The target is a DUF4936 domain-containing protein from unclassified Betaproteobacteria.

Target sequence: MNYYVYYKLDPQAVLVARSRINELFEKIQQQFGVQGRWMRRRDDPTTYMEVYEGVKDETAFEAVMATEGPAVAPNRRLERFVSA

Starting minibinder sequence: SRRTKRRIRRLLDRAEELAEELKGLPIPKEEVEEIIYDVKVLERRLDKIEATEEETEEAEEEEEKFLKLMKAAVEALKALIRLVRRKARAAAA

A model of the two together, with the target as the first chain:
């Protein structure tokens, strides 16, 4: 399963969020073997996206994201995509 | 207050020093530029706070929230430096 998680960040909160995303990516890599990527929307630079591709254990991943994700940002949107 | 504003300014000065340290580490230049920009956003906010002479409850609350944010920002920069150095040591091994 491929996961795309997006939210808005106040510009003042980005530096702290950057530290917390690095911590989250380490946990996800260790538990699921997936390297996260962190992106900023080109046409709306307050919008950020986390990308996690090739996740096998969907139930465990979604549980970790629900528990650990809020430390990075509030009001998170999670989308699930498969190959077309 | 003047005391809170001075504490925030000292934390901003530390954040700028830590961001400068990142320039000398093996980290993508694009990421360093993003971090420097993030620190400049904090500086602009402090400039506005320092220009405000009012001592209302709302102003003091905003200053205390920003003080907490600046403490967290300094800790975030320290954590990033530790991460970059840890990765650099692992790559050299």
């Amino acid at each position: 399963m491929n996961y795309y998680v997006y939210y808005k960040l106040d510009p003042q909160a980005v530096l702290v969020a950057r530290s917390r995303i690095n911590e989250l990516f380490e946990k996800i890599q260790q538990q699921f073997g997936v390297q996260g990527r962190w992106m900023r929307r080109r046409d709306d630079p307050t919008t950020y996206m986390e990308v996690y591709e090739g996740v096998k254990d969907e139930t465990a991943f979604e549980a970790v994201m629900a528990t650990e994700g809020p430390a990075v940002a509030p009001n998170r949107r999670l989308e699930r995509f498969v190959s077309a | 207050s003047r005391r809170t504003k001075r504490r925030i300014r000292r934390l901003l000065d530390r954040a700028e020093e830590l961001a400068e340290e990142l320039k000398g580490l093996p980290i993508p230049k694009e990421e360093v530029e993003e971090i420097i920009y993030d620190v400049k956003v904090l500086e602009r906010r402090l400039d506005k706070i320092e220009a405000t002479e009012e001592e209302t409850e709302e102003a003091e609350e905003e200053e205390e929230k920003f003080l907490k944010l600046m403490k967290a920002a300094v800790e975030a920069l320290k954590a990033l430096i530790r991460l970059v150095r840890r990765k650099a040591r692992a790559a050299a091994a």

All structures and outcomes described here are computed predictions that no measurement has verified.

Round 1. With Ala76Trp, the binder is predicted to hold the target far less tightly than the starting design does. Ala76, in the binder's third helix, only grazes target Leu15, Val16 and Ser19. With tryptophan there, no reliable bound arrangement emerges, probably because the large ring has too little room.

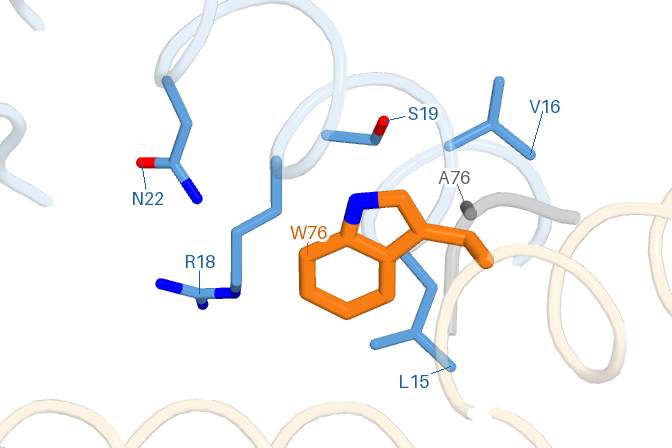
Ala76Trp near target Leu15, Val16 and Ser19, with the old side chain gray, the new one orange and target residues blue. Only one of the repeated predictions is pictured each time, with dashes for its possible hydrogen bonds; some don't hold up in repeat predictions, and the text doesn't count them.

Round 2. As long as Glu34Thr, Phe66Tyr and Leu77Ile are included together, the binder is expected to fall far short of the starting design. Neutral threonine cannot keep the salt bridge from Glu34, in the binder's second helix, to target Arg40, and binder Val41 loses its packing against target Gln12. The other two substitutions keep similar contacts, although their share of the loss is unknown.

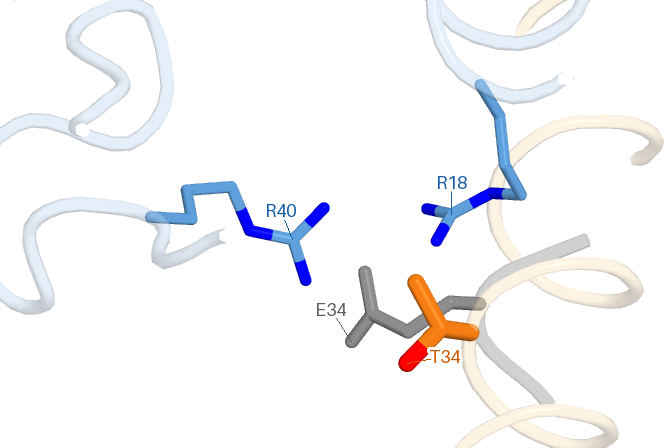
Glu34Thr beside target Arg18 and Arg40.

Round 3. The modelled interface after Ala76Ile and Leu77Glu is plausibly far less stable. Binder Leu77 had rested against target Leu15, and the variant has no dependable placement. Putting a charge beside that hydrophobic residue and adding bulk at binder position 76 could both contribute.

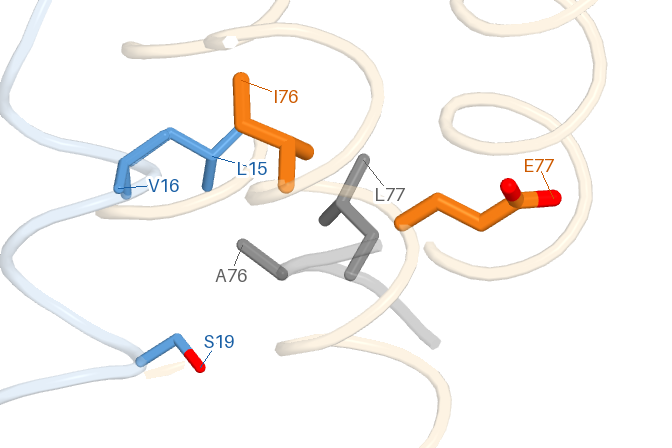
Leu77Glu and Ala76Ile, laid onto the earlier design's pose, with target Leu15, Val16 and Ser19.

Round 4. The Asp38Asn, Leu77Phe and Leu83Arg variant is predicted to bind far worse. It finds no convincing docking position. Asparagine lacks the charge that paired binder Asp38 with target Arg18, while the replaced leucines had met target Leu15 and Asn22, so any of these changes could be responsible.

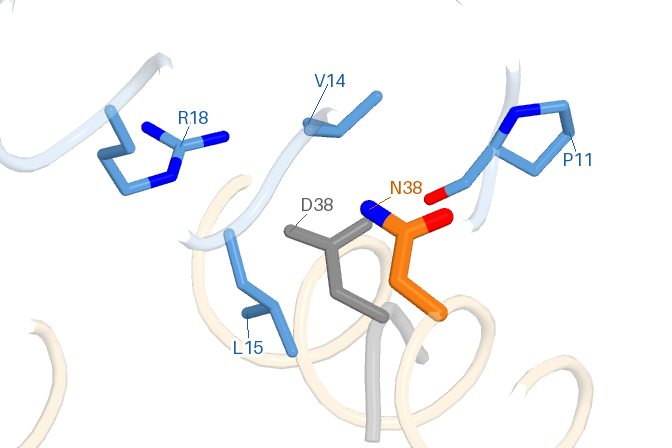
Asp38Asn with target Pro11, Val14, Leu15 and Arg18.

Round 5. With Glu34Gln and Ala76Leu, the modelled binder appears to bind much less tightly. Its position on the target is again uncertain. The pair removes the charge facing target Arg40 and enlarges binder residue 76, combining two suspected liabilities.

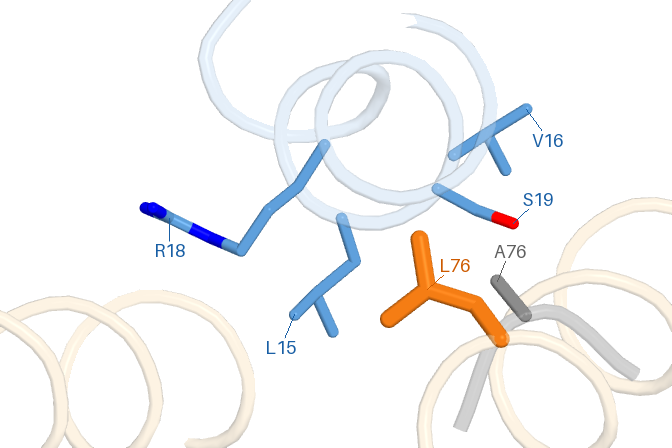
Ala76Leu with target Leu15, Val16, Arg18 and Ser19.

Round 6. Provided Leu80Ile and Leu83Met are included, the binder is expected to outbind the starting design. In its third helix, Leu80 only brushed target Asn22, whereas Ile80 sits against target Arg18 and Ser19. Binder Met83 keeps the contact with target Asn22, and binder Ala76 settles onto target Val16. Isoleucine branches closer to the backbone, which may suit this surface, but neither substitution is tested alone. Both are carried forward in the best design so far.

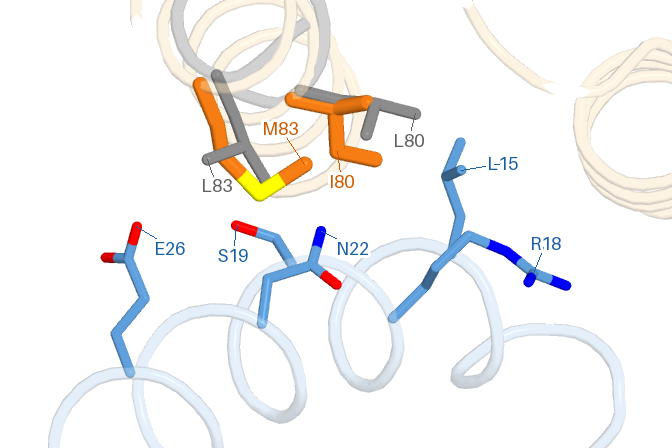
Leu80Ile and Leu83Met with target Arg18, Ser19 and Asn22.

Round 7. After Leu25Phe, Ala72Glu and Ile80Phe, the computed interface is plausibly less stable than that of the best design so far. Binder residue 25, in a loop, still makes no lasting target contact, and residue 72 still skims target Val16. Binder Phe80 retains the packing on target Arg18 and Ser19, and binder Glu34 gains a salt bridge to that arginine. These contacts do not explain the decline.

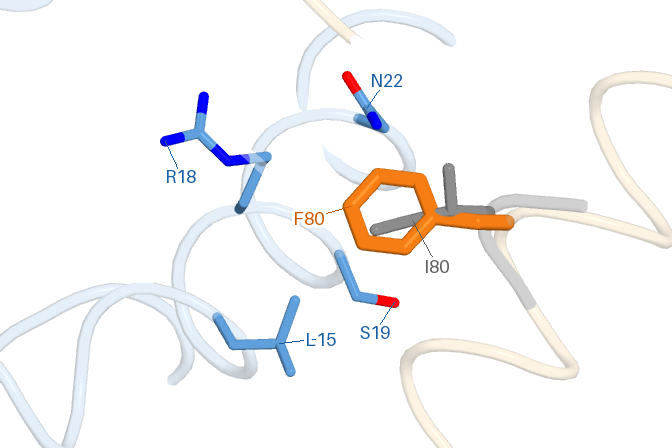
Ile80Phe with target Leu15, Arg18, Ser19 and Asn22.

Round 8. The Leu42Ala, Leu69His and Ala73Ile variant is predicted to bind much worse. Binder His69 stays against target Gln12 and adds a hydrogen bond to its backbone, but the shortened residue 42 and nearby binder Arg45 both lose their packing there. Binder residue 73 remains a marginal contact. The reduced cover around target Gln12 may outweigh the new bond.

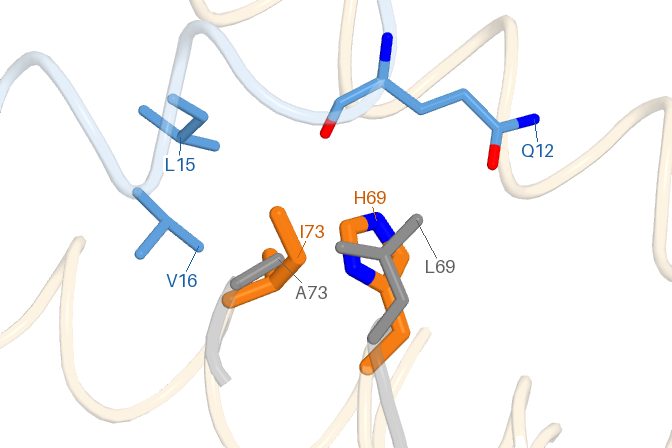
Leu69His and Ala73Ile with target Gln12, Leu15 and Val16.

Round 9. With Ile80Lys, Arg86Tyr and Lys87Arg, predicted binding is far weaker. Binder Lys80 gives up the packing on target Arg18 and Ser19, Tyr86 loses the salt bridge to target Glu26, and Arg87 does not replace it. Binder Ile35, Ala76 and Met83 also lose packing. New contacts from binder Glu34 and Ala72 apparently cannot offset this broad loosening.

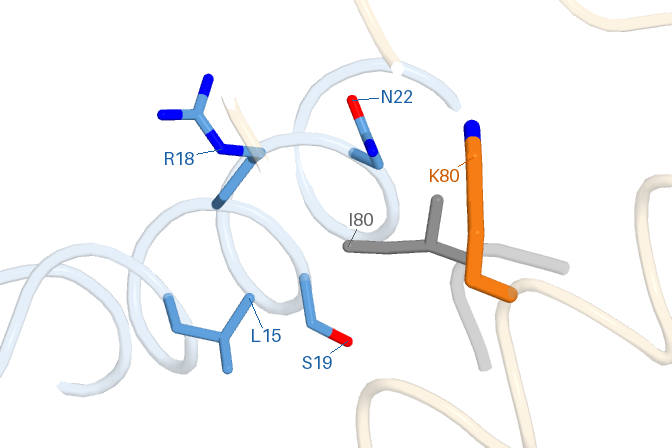
Ile80Lys with target Leu15, Arg18, Ser19 and Asn22.

Round 10. As long as it carries Phe66Tyr, Ala72Asn and Ile80Thr, the binder is expected to trail the best design so far by a wide margin. Binder residues 66 and 72 remain peripheral, but the smaller, more polar Thr80 only grazes target Ser19 and Asn22. Binder Val41 and Arg45 also stop packing against target Gln12. Looser contact at both sites is a plausible cause.

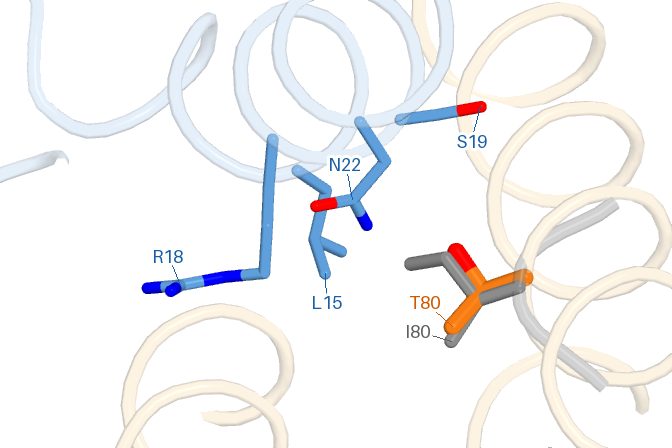
Ile80Thr with target Leu15, Arg18, Ser19 and Asn22.

Round 11. The modelled interface after Ala76Tyr is plausibly far less stable. Where alanine fitted against target Val16, tyrosine reaches target Leu15, Arg18 and Ser19 and hydrogen bonds to target Asn22. Binder Glu34 gains a salt bridge to target Arg18, but binder Ile80 loses its hold on that residue. As with tryptophan, bulk here seems to disturb the fit, even though tyrosine makes new contacts.

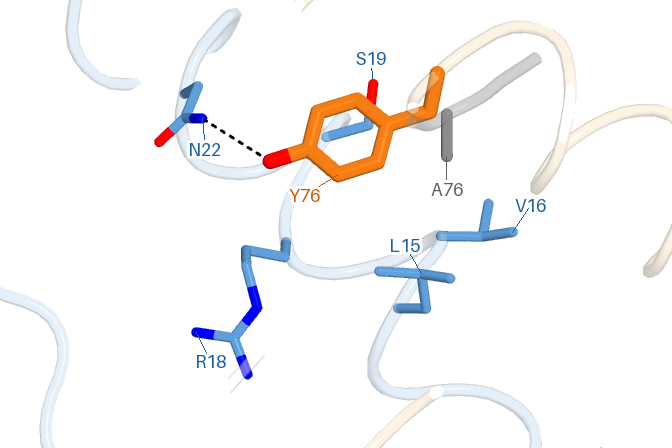
Ala76Tyr with target Leu15, Val16, Arg18, Ser19 and Asn22.

Round 12. The Lys48Glu, Ala73Ser and Lys87Arg variant is predicted to bind better. Binder Lys87 scarcely reached target Glu26, while Arg87 forms a salt bridge with it, this time with binder Arg86 still present. Binder residue 48 still lacks persistent target contact, and residue 73 still brushes target Leu15 and Val16. The bridge may help, though its effect is not isolated. All three substitutions are carried forward.

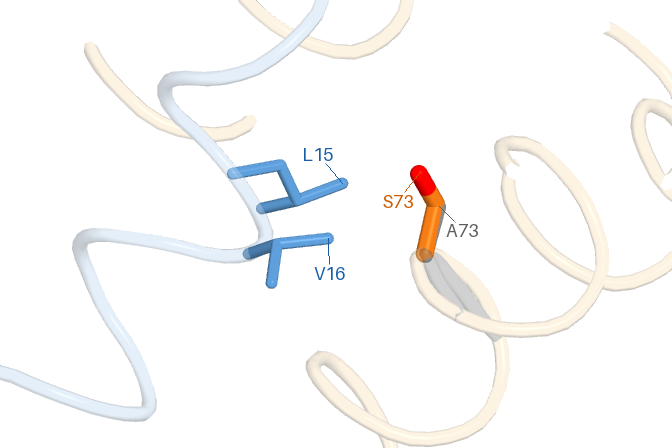
Ala73Ser beside target Leu15 and Val16.

Round 13. With Leu69Met, Ala76Gly and Met83Leu, the modelled binder appears to bind less tightly than the best design so far. Binder Met69 extends its contact from target Gln12 to Ala13, binder Ser73 gains packing on target Leu15, and binder Leu83 still meets target Asn22. Glycine, however, loses the packing on target Val16 and generally destabilizes helices, which may outweigh the gains.

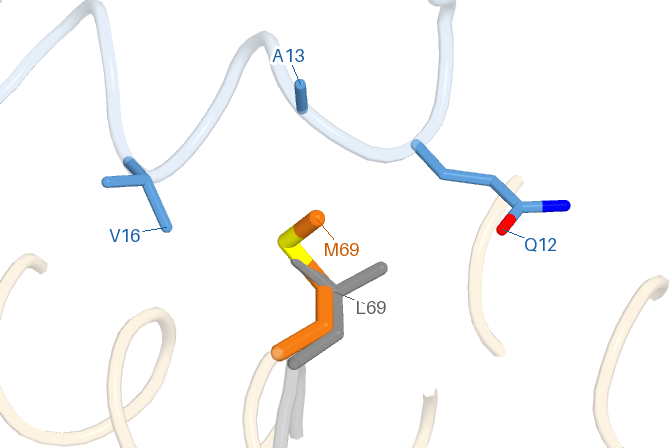
Leu69Met with target Gln12, Ala13 and Val16.

Round 14. When Glu34Asp and Val41Phe are included, the binder is expected to underperform the best design so far. The shorter acid still pairs with target Arg40, the larger ring still covers target Pro11 and Gln12, and binder Arg45 gains a hydrogen bond to that glutamine. The contacts offer no clear reason for the loss.

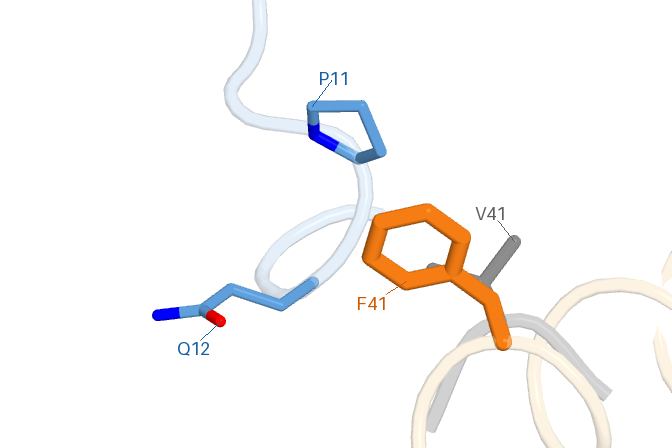
Val41Phe beside target Pro11 and Gln12.

Round 15. The computed interface after Asp38Glu is plausibly more stable. In the binder's second helix, Glu38 preserves the packing on target Val14 and Leu15 and the salt bridge to target Arg18, which now also pairs with binder Glu31. The extra methylene may let the arginine sit within reach of both acids. This substitution is carried forward.

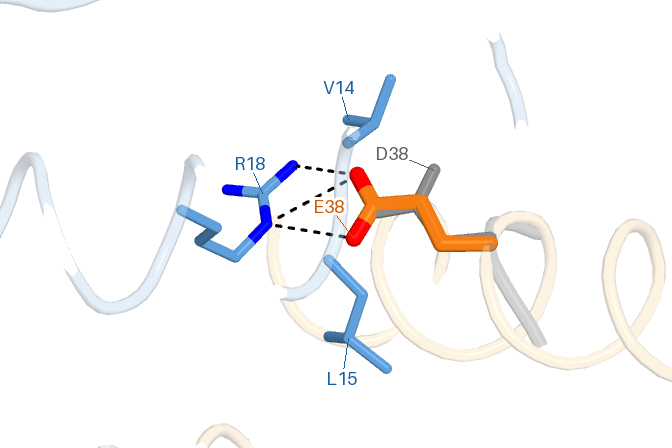
Asp38Glu with target Val14, Leu15 and Arg18.

Round 16. The Leu77Ala and Met83Leu variant is predicted to bind about as well as the best design so far. Binder residue 77 loses its contact with target Leu15, but binder Ala76 now lies against target Leu15 and Val16, perhaps compensating. Binder Leu83 maintains the packing on target Asn22. Neither substitution is kept.

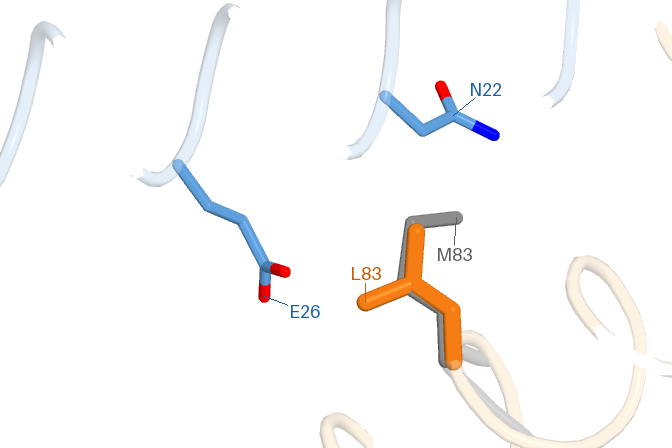
Met83Leu beside target Asn22 and Glu26.

Round 17. With Ile35Asp and Glu38Asp, the binder is predicted to bind far less tightly. Binder Asp35 replaces packing on target Arg18 with a salt bridge and contacts target Leu15, while residue 38 keeps its partners. However, binder Glu31 and Ile80 lose their hold on target Arg18, as does binder Val41 on target Gln12, despite new packing from binder Phe66, Ala72 and Ala76. Reversing Asp38Glu probably accounts for part of the loss, and removing hydrophobic cover from the arginine may add to it.

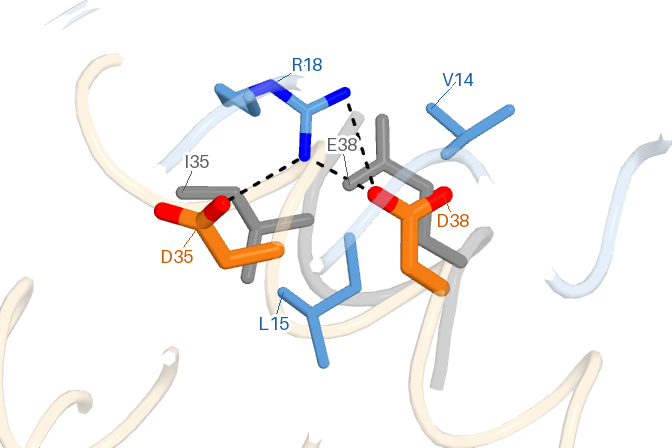
Glu38Asp and Ile35Asp with target Val14, Leu15 and Arg18.

The best design overall comes from round 15 and is predicted to bind far better than the start. It carries Asp38Glu, Lys48Glu, Ala73Ser, Leu80Ile, Leu83Met and Lys87Arg, and its interface is modelled with confidence.

Final sequence: SRRTKRRIRRLLDRAEELAEELKGLPIPKEEVEEIIYEVKVLERRLDEIEATEEETEEAEEEEEKFLKLMKASVEALKAIIRMVRRRARAAAA

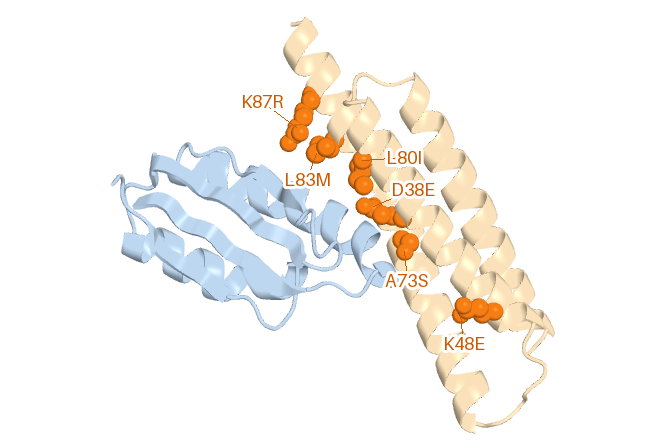
The final complex, with the target pale blue, the binder pale orange and side chains that differ from the start as orange spheres.

The predictions favor a binder that surrounds target Arg18 with both charge and hydrophobic packing: glutamates at binder positions 31 and 38, and isoleucines at 35 and 80. Binder Glu38 also covers target Val14 and Leu15. An acid at binder position 34 pairs with target Arg40, and binder Arg86 with target Glu26. The bridge from binder Arg87 is less certain, as it is not a steady feature of the final model. Binder Val41, Leu42, Arg45 and Leu69 supply aliphatic packing around target Gln12. Binder Leu77 and Met83 meet target Leu15 and Asn22, respectively, although alanine and leucine together serve about as well.

The predictions also favor keeping alanine at binder position 76, where large aromatic rings are the clearest thing to avoid. On the less direct evidence of combined substitutions, they argue against polar residues at binder position 80, neutralizing the acids at 34 or 38, and thinning the packing around target Gln12.